# Reviewing a nanobody against a Bacillota Smr domain

The target is an Smr domain-containing protein from Bacillota, and the sequence used may be just one domain of it. The site spans a strand, the loop after it and one face of a helix. The binder is a 123-residue nanobody.

Target sequence: MISSTIDLHQLTVVEAKDELDRTMDRLPKGTLELVVIHGFRHGQRLKSFVNRYQHPRINRKMKTLNPGQTIFVLKL

Starting nanobody: QVQLQESGGGLVQAGGSLRLSCTTSGLTSDLLLMSWFRQAPGEEREFVGAIRLRFGKTDYADSVKGRFTISRDNAKNTFYLQMNSLKTEDTAVYYCAAAETNDIRNAGAYNYWGQGTQVTVSS

Structure prediction before any mutation:
Amino acid sequence: MISSTIDLHQLTVVEAKDELDRTMDRLPKGTLELVVIHGFRHGQRLKSFVNRYQHPRINRKMKTLNPGQTIFVLKL
Amino acid sequence: QVQLQESGGGLVQAGGSLRLSCTTSGLTSDLLLMSWFRQAPGEEREFVGAIRLRFGKTDYADSVKGRFTISRDNAKNTFYLQMNSLKTEDTAVYYCAAAETNDIRNAGAYNYWGQGTQVTVSS
Repeated sequence: MISSTIDLHQLTVVEAKDELDRTMDRLPKGTLELVVIHGFRHGQRLKSFVNRYQHPRINRKMKTLNPGQTIFVLKL
Repeated sequence: QVQLQESGGGLVQAGGSLRLSCTTSGLTSDLLLMSWFRQAPGEEREFVGAIRLRFGKTDYADSVKGRFTISRDNAKNTFYLQMNSLKTEDTAVYYCAAAETNDIRNAGAYNYWGQGTQVTVSS
């Protein structure tokens, strides 16, 4: 399984958007999912931002048992 | 070619301080993280702290928060790890590392590594 990870915790929403846009634009073709670490404990700003984030490569978003992360399942 | 070289290790008494240096060359705009890891004999490599190159923000392992600080000096192409209030359990070989991804605490995600510098904290 081809999977990448990005860790956004401690970033502002503006910084997180910039990093996430850069990452999504540059992910190699064939990447199946992006694990997005946004944290949970010190407010919900990043979690809410990640929940609302849109990009053409995203097929769907998945939750896991870890509330501090979200998986972007990518289009083939 | 990205190259990293650590220096500044040595023997220090518990409660003391040391500053480690990571001299860099060949850094590219593709690099996102500069980080410190450490490894004691017979143990796995442990995350110590990182600086995000684009924003200057730092992240630290809980075991060192409040005691260790990462900084950079762009004019000297050098990153520092200031270690204060050292404990015997901080004894390890310290490595600087750089990554092209934002997977901060995962040693397997780091593309470039220095050779390491020994820090020994005596009681």

On the target, the strand contributes Thr5 to Asp7, the loop Leu8 to Thr12, and the helix Glu15, Asp18, Glu19, Arg22, Thr23 and Arg26. Numbering is sequential along each chain and follows no antibody scheme.

All structures and binding effects here are model predictions, so experiments could disagree. Each variant is built on and compared with the template, the best design up to that point.

## 1. Asp30→Ile + Arg54→Val

In the binder, Asp30 of CDR1 forms a salt bridge with target Arg26, while Arg54 of CDR2 bridges to target Asp18 and Glu19, close to Arg22. The predicted call on this pair is sharply reduced binding. The variant has no reliable pose. Trading charge pairs for hydrocarbon is a plausible cause, though either change could be responsible.

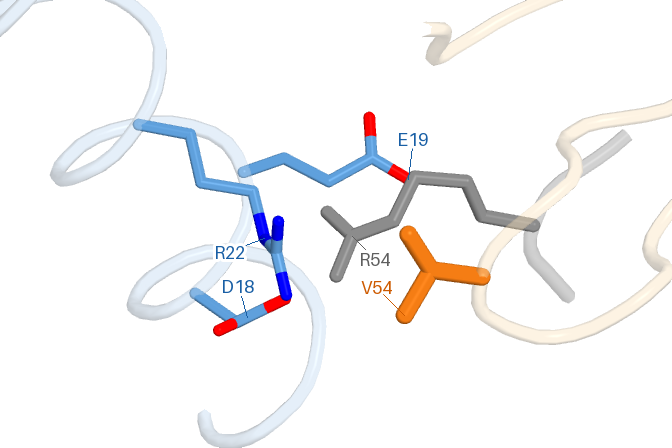
Arg54→Val, with the old side chain in gray, the new one in orange and target Asp18, Glu19 and Arg22 in blue. Here and below, any dashes link polar atoms that lie close in one sampled model; only those that persist from model to model count as bonds in the text.

## 2. Phe55→Asp + Thr58→Gln

In CDR2, Phe55 rests against target Leu11, Glu15 and Glu19, and Thr58 grazes Gln10. These changes are expected to make a much looser binder than the template. No trustworthy pose emerges, perhaps because aspartate replaces an aromatic surface with a negative charge beside an acidic helix.

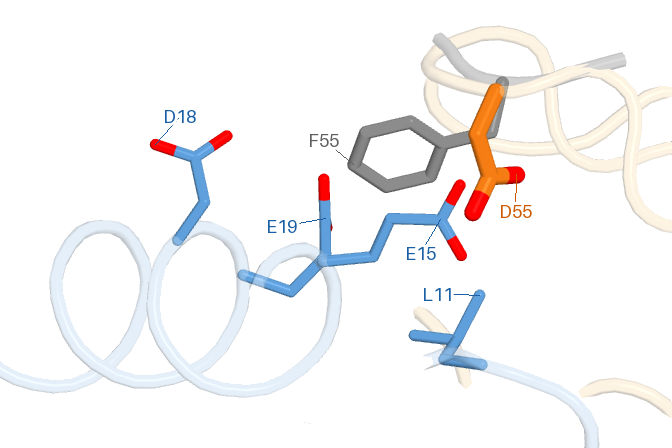
Phe55→Asp, overlaid on the template's pose, with target Leu11, Glu15, Asp18 and Glu19.

## 3. Leu32→Arg + Phe55→Tyr

Leu32 in CDR1 only brushes target Glu19 and Arg22, while Phe55 lies over Leu11, Glu15 and Glu19. Given these changes, the nanobody is predicted to bind better, and the variant becomes the template.

Arg32 forms a salt bridge with target Glu19 and a hydrogen bond with Thr23, despite sitting near Arg22. Binder Arg54 loses its own bridge to Glu19. Tyr55 keeps the ring contacts and adds hydrogen bonds to target Asp18, Glu19 and the Glu15 backbone. Both changes bring donors to a surface rich in acceptors, which may explain the gain.

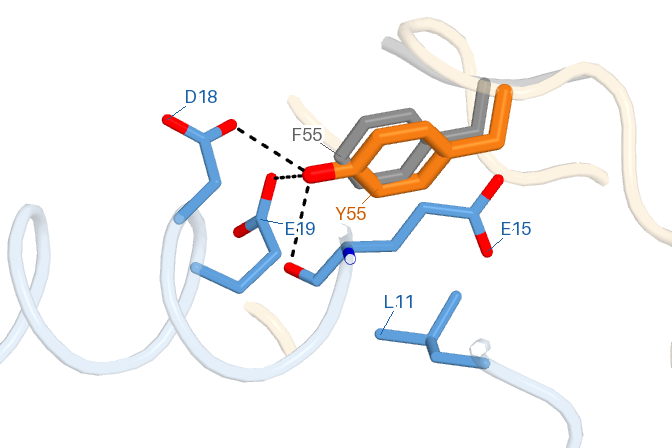
Phe55→Tyr beside target Leu11, Glu15, Asp18 and Glu19.

## 4. Arg54→Lys + Asp103→Leu

Binder Arg54 now pairs with target Asp18, and Asp103 in CDR3 leans on target Thr5. The prediction for this pair is a large loss of binding, with no dependable pose. Lysine keeps the charge but has less reach, while leucine removes a polar group. Either could matter.

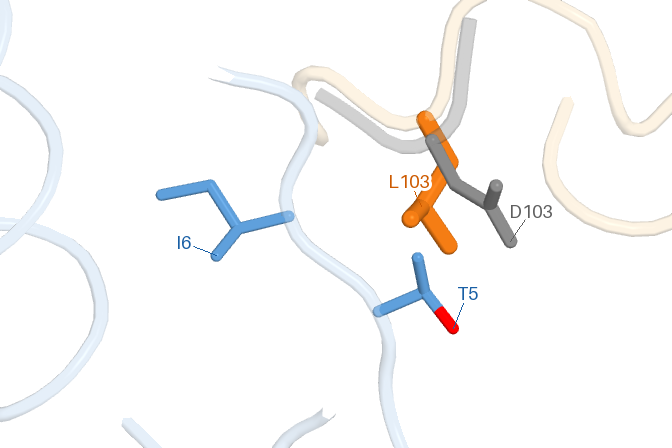
Asp103→Leu, overlaid on the template's pose, with target Thr5 and Ile6.

## 5. Arg52→His + Asn102→Lys

Arg52 in CDR2 hydrogen-bonds to the backbone of target Asp7 and His9, forms a salt bridge with Asp7 and touches Leu11. Asn102 in CDR3 bonds backbone to backbone with Asp7 and also hydrogen-bonds to Glu19. As modelled, the changes leave the binder far looser than the template. The complex cannot be placed with confidence. Histidine may be too short to reach the target backbone, and lysine may be too long for its space.

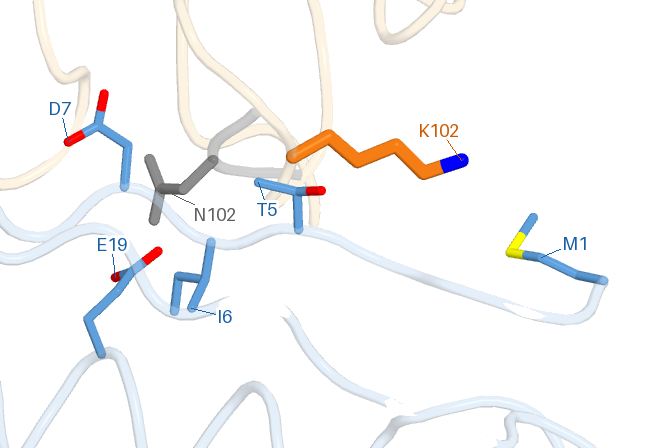
Asn102→Lys with target Met1, Thr5, Ile6, Asp7 and Glu19.

## 6. Asp103→Asn

Binder Asp103 sits against target Thr5. With asparagine there, the nanobody is expected to bind about the same, so the template stays. Asn103 keeps the contact, suggesting that the negative charge is dispensable when size and polarity are preserved.

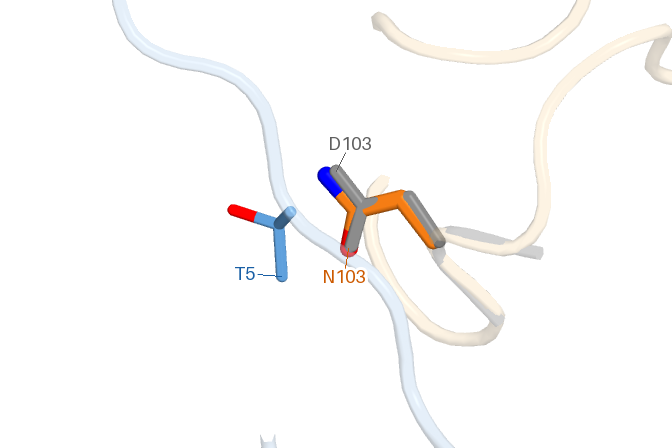
Asp103→Asn next to target Thr5.

## 7. Asp59→Thr + Asp103→Leu

Asp59 in CDR2 touches and hydrogen-bonds to target His9, and binder Asp103 meets Thr5. The predicted verdict is greatly reduced binding, without a credible pose. Leu103 is shared with variant 4, which casts suspicion on it, but losing the bond to His9 could also contribute.

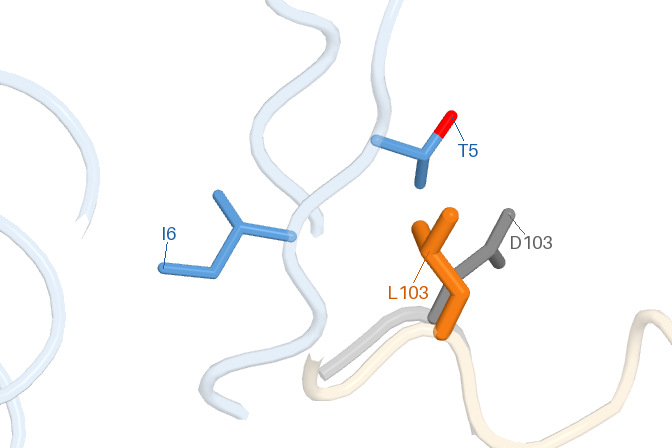
Asp103→Leu, placed on the template's pose, near target Thr5 and Ile6.

## 8. Lys57→Arg + Asn102→Ser

Lys57 in CDR2 forms a salt bridge with target Glu15 and a hydrogen bond with the Gln10 backbone. Binder Asn102 links target Asp7 and Glu19. These changes are predicted to make a much tighter binder, and both enter the template.

Arg57 keeps the Glu15 bridge and exchanges the Gln10 bond for contact with Leu11. Ser102 retains the bonds to Asp7 and Glu19 and now nestles against Glu19. Elsewhere in the binder, Tyr55 gains a bond to the Glu19 backbone and Arg52 loses its Asp7 salt bridge. Serine may allow a closer fit while arginine covers more of the loop, but their contributions cannot be separated.

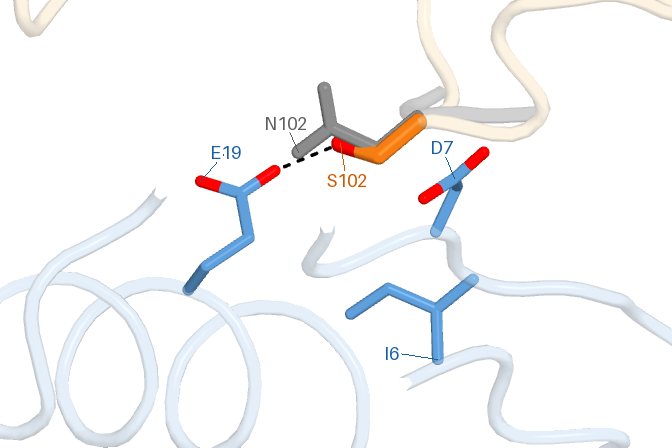
Asn102→Ser with target Ile6, Asp7 and Glu19.

## 9. Arg54→Asn + Ile104→Val

Binder Arg54 pairs with target Asp18 and lies against Arg22, while Ile104 in CDR3 touches Asp7. Given both changes, the nanobody is expected to bind much as before, and neither is kept.

Asn54 has no lasting target contact, and Val104 still touches Asp7. Binder Arg32 picks up a bridge to Asp18 but loses its Thr23 bond, and Arg52 regains its Asp7 bridge. Such shifts may offset one another, or the two changes may have opposing effects.

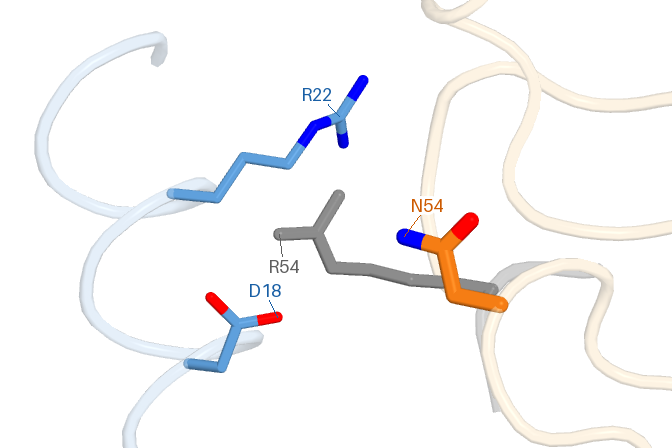
Arg54→Asn with target Asp18 and Arg22.

## 10. Asp103→Ser

The template's Asp103 contacts target Thr5. The predicted call on serine is reduced binding. Ser103 still meets Thr5 and binder Arg52 regains its Asp7 bridge, but Tyr55 loses its close fit and backbone bond with target Glu19. Since asparagine is tolerated, the smaller size is a likelier cause than the lost charge.

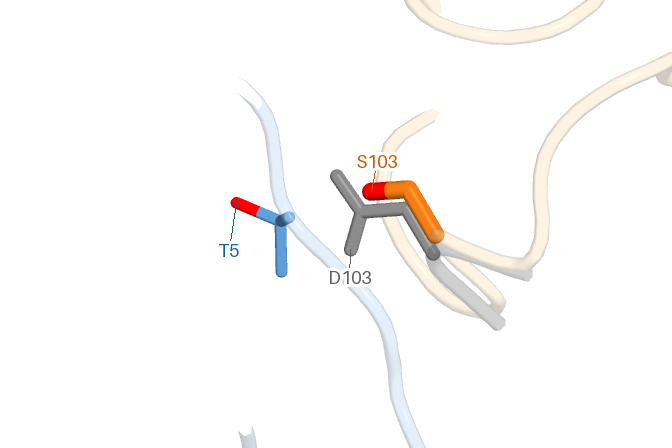
Asp103→Ser next to target Thr5.

## 11. Ile104→Val

Binder Ile104, which rests on target Asp7, now changes alone. Valine is predicted to make a tighter binder, and it joins the template. Val104 touches the same residue, so the contacts do not explain the gain. The result does imply that Arg54→Asn cancels this benefit in variant 9.

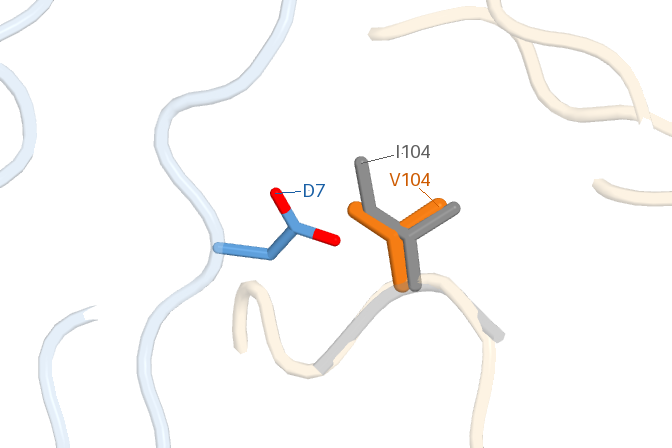
Ile104→Val next to target Asp7.

## 12. Arg54→Gln + Ser102→Thr

Binder Arg54 engages target Asp18 and Arg22, and Ser102 bonds to Asp7 and Glu19. With these changes, the nanobody is expected to bind far worse.

Gln54 merely skims Glu19, while Thr102 keeps the backbone bond to Asp7 but loses Glu19. Binder Arg32 also loses its bond to Thr23, and Tyr55 its bond to the Glu19 backbone. Threonine's extra methyl may crowd a tight spot, although the missing Asp18 bridge could share the blame.

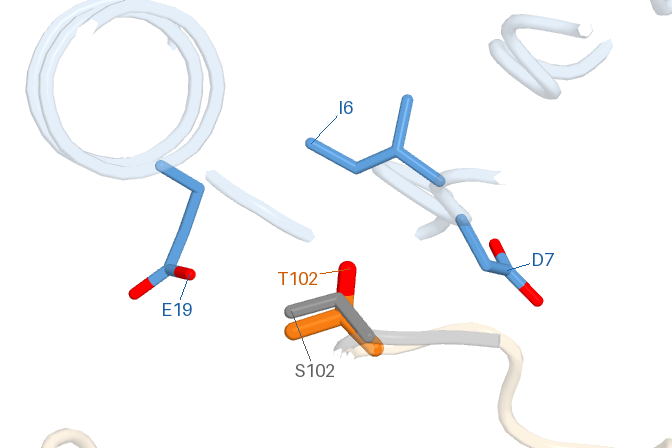
Ser102→Thr with target Ile6, Asp7 and Glu19.

## 13. Tyr55→Phe

Binder Tyr55 covers target Leu11, Glu15 and Glu19 and hydrogen-bonds along the acidic helix. The prediction for this reversal is weaker binding. Phe55 touches Glu15 and Asp18 but makes none of those bonds. Only the hydroxyl is removed, which supports a role for it in the gain of variant 3.

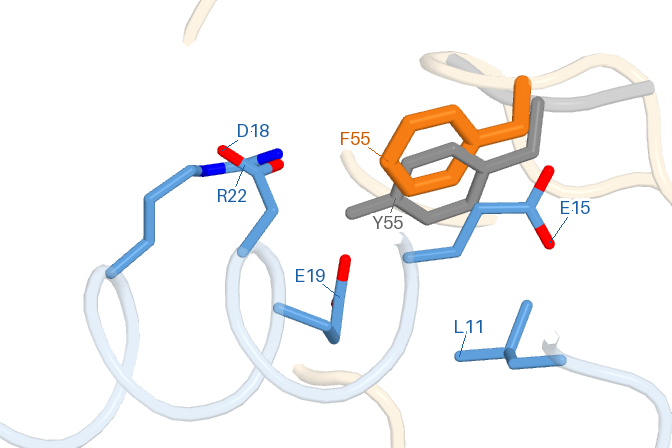
Tyr55→Phe with target Leu11, Glu15, Asp18, Glu19 and Arg22.

## 14. Arg52→Val

Binder Arg52 bonds to the backbone of target Asp7 and His9 and lies against Leu11. As modelled, valine makes a far looser binder, and no convincing pose is found. The template lacks the salt bridge from Arg52 to Asp7, so the loss probably reflects arginine's reach and backbone bonds, which valine cannot supply.

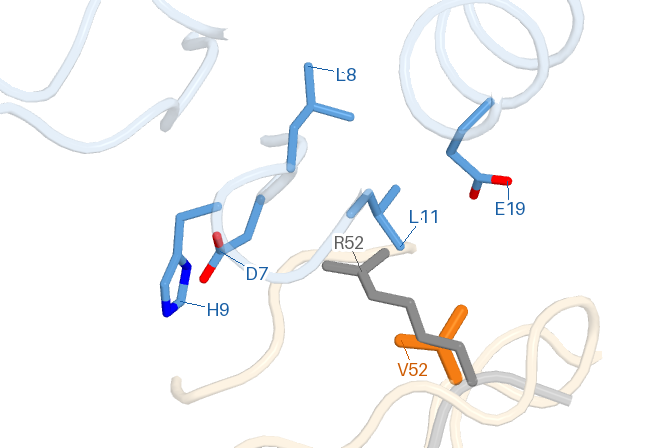
Arg52→Val with target Asp7, Leu8, His9, Leu11 and Glu19.

## 15. Tyr55→His + Asp103→Leu

Binder Tyr55 spans target Leu11 and the helix acids, while Asp103 adjoins Thr5. Given this pair, the nanobody is predicted to bind much worse, and its pose is uncertain. Histidine may fall short of tyrosine's partners. Leu103 is again suspect, though it has not been tested alone.

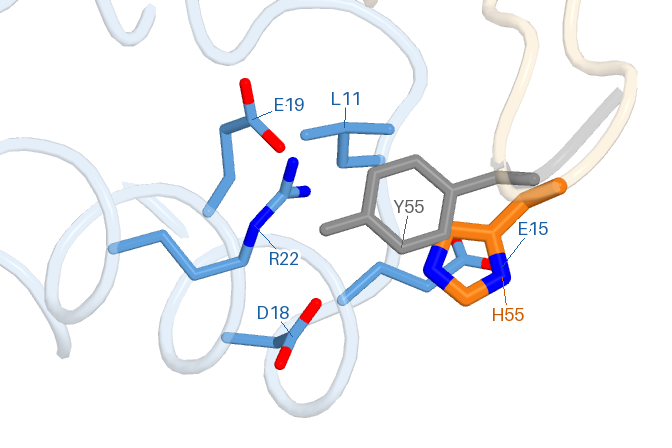
Tyr55→His, overlaid on the template's pose, with target Leu11, Glu15, Asp18, Glu19 and Arg22.

## 16. Arg54→Asp + Ser102→Lys

Binder Arg54 bridges to target Asp18, and Ser102 sits between Asp7 and Glu19. The predicted call is a steep drop in binding, with no reliable pose. Asp54 may repel the helix acids, and Lys102, also present in variant 5, may not fit.

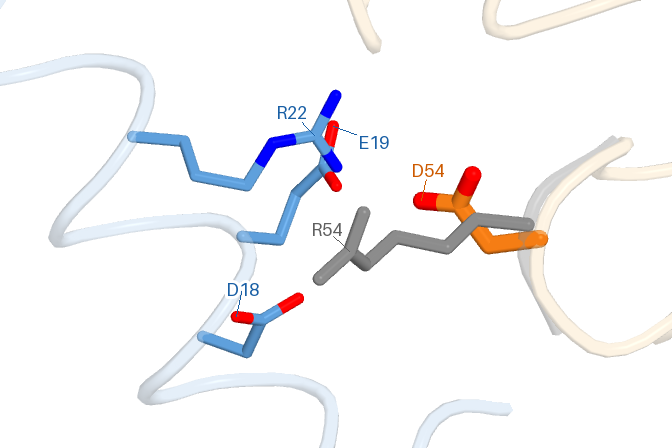
Arg54→Asp, overlaid on the template's pose, with target Asp18, Glu19 and Arg22.

## The final design and what the target favors

The best design is variant 11, which carries Leu32→Arg + Phe55→Tyr + Lys57→Arg + Asn102→Ser + Ile104→Val. It is predicted to bind far better than the starting nanobody, with a confidently modelled interface.

Final sequence: QVQLQESGGGLVQAGGSLRLSCTTSGLTSDLRLMSWFRQAPGEEREFVGAIRLRYGRTDYADSVKGRFTISRDNAKNTFYLQMNSLKTEDTAVYYCAAAETSDVRNAGAYNYWGQGTQVTVSS

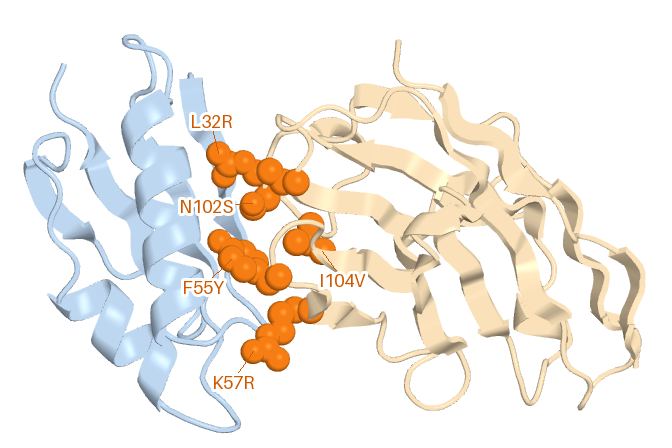
The whole final complex, with the target in pale blue, the binder in pale orange and side chains that differ from the start as orange spheres.

Facing the target's acidic helix, the predictions favor positive charges and hydrogen-bond donors. Binder Arg32, Arg54 and Arg57 pair with target Glu19, Asp18 and Glu15 respectively, although Arg32 and Arg57 are never tested alone. Position 55 does best with tyrosine's ring and hydroxyl.

Along the target's strand and loop, the predictions favor a long donor, Arg52, that reaches the backbone. In CDR3 they favor a small polar residue at 102, with serine's evidence tied to Arg57, then aspartate or asparagine at 103, and valine over isoleucine at 104.

Single changes argue against valine at 52, phenylalanine at 55 and serine at 103. Paired changes suggest, less firmly, avoiding acids at 54 or 55, other replacements of Arg54, threonine or lysine at 102, and leucine at 103.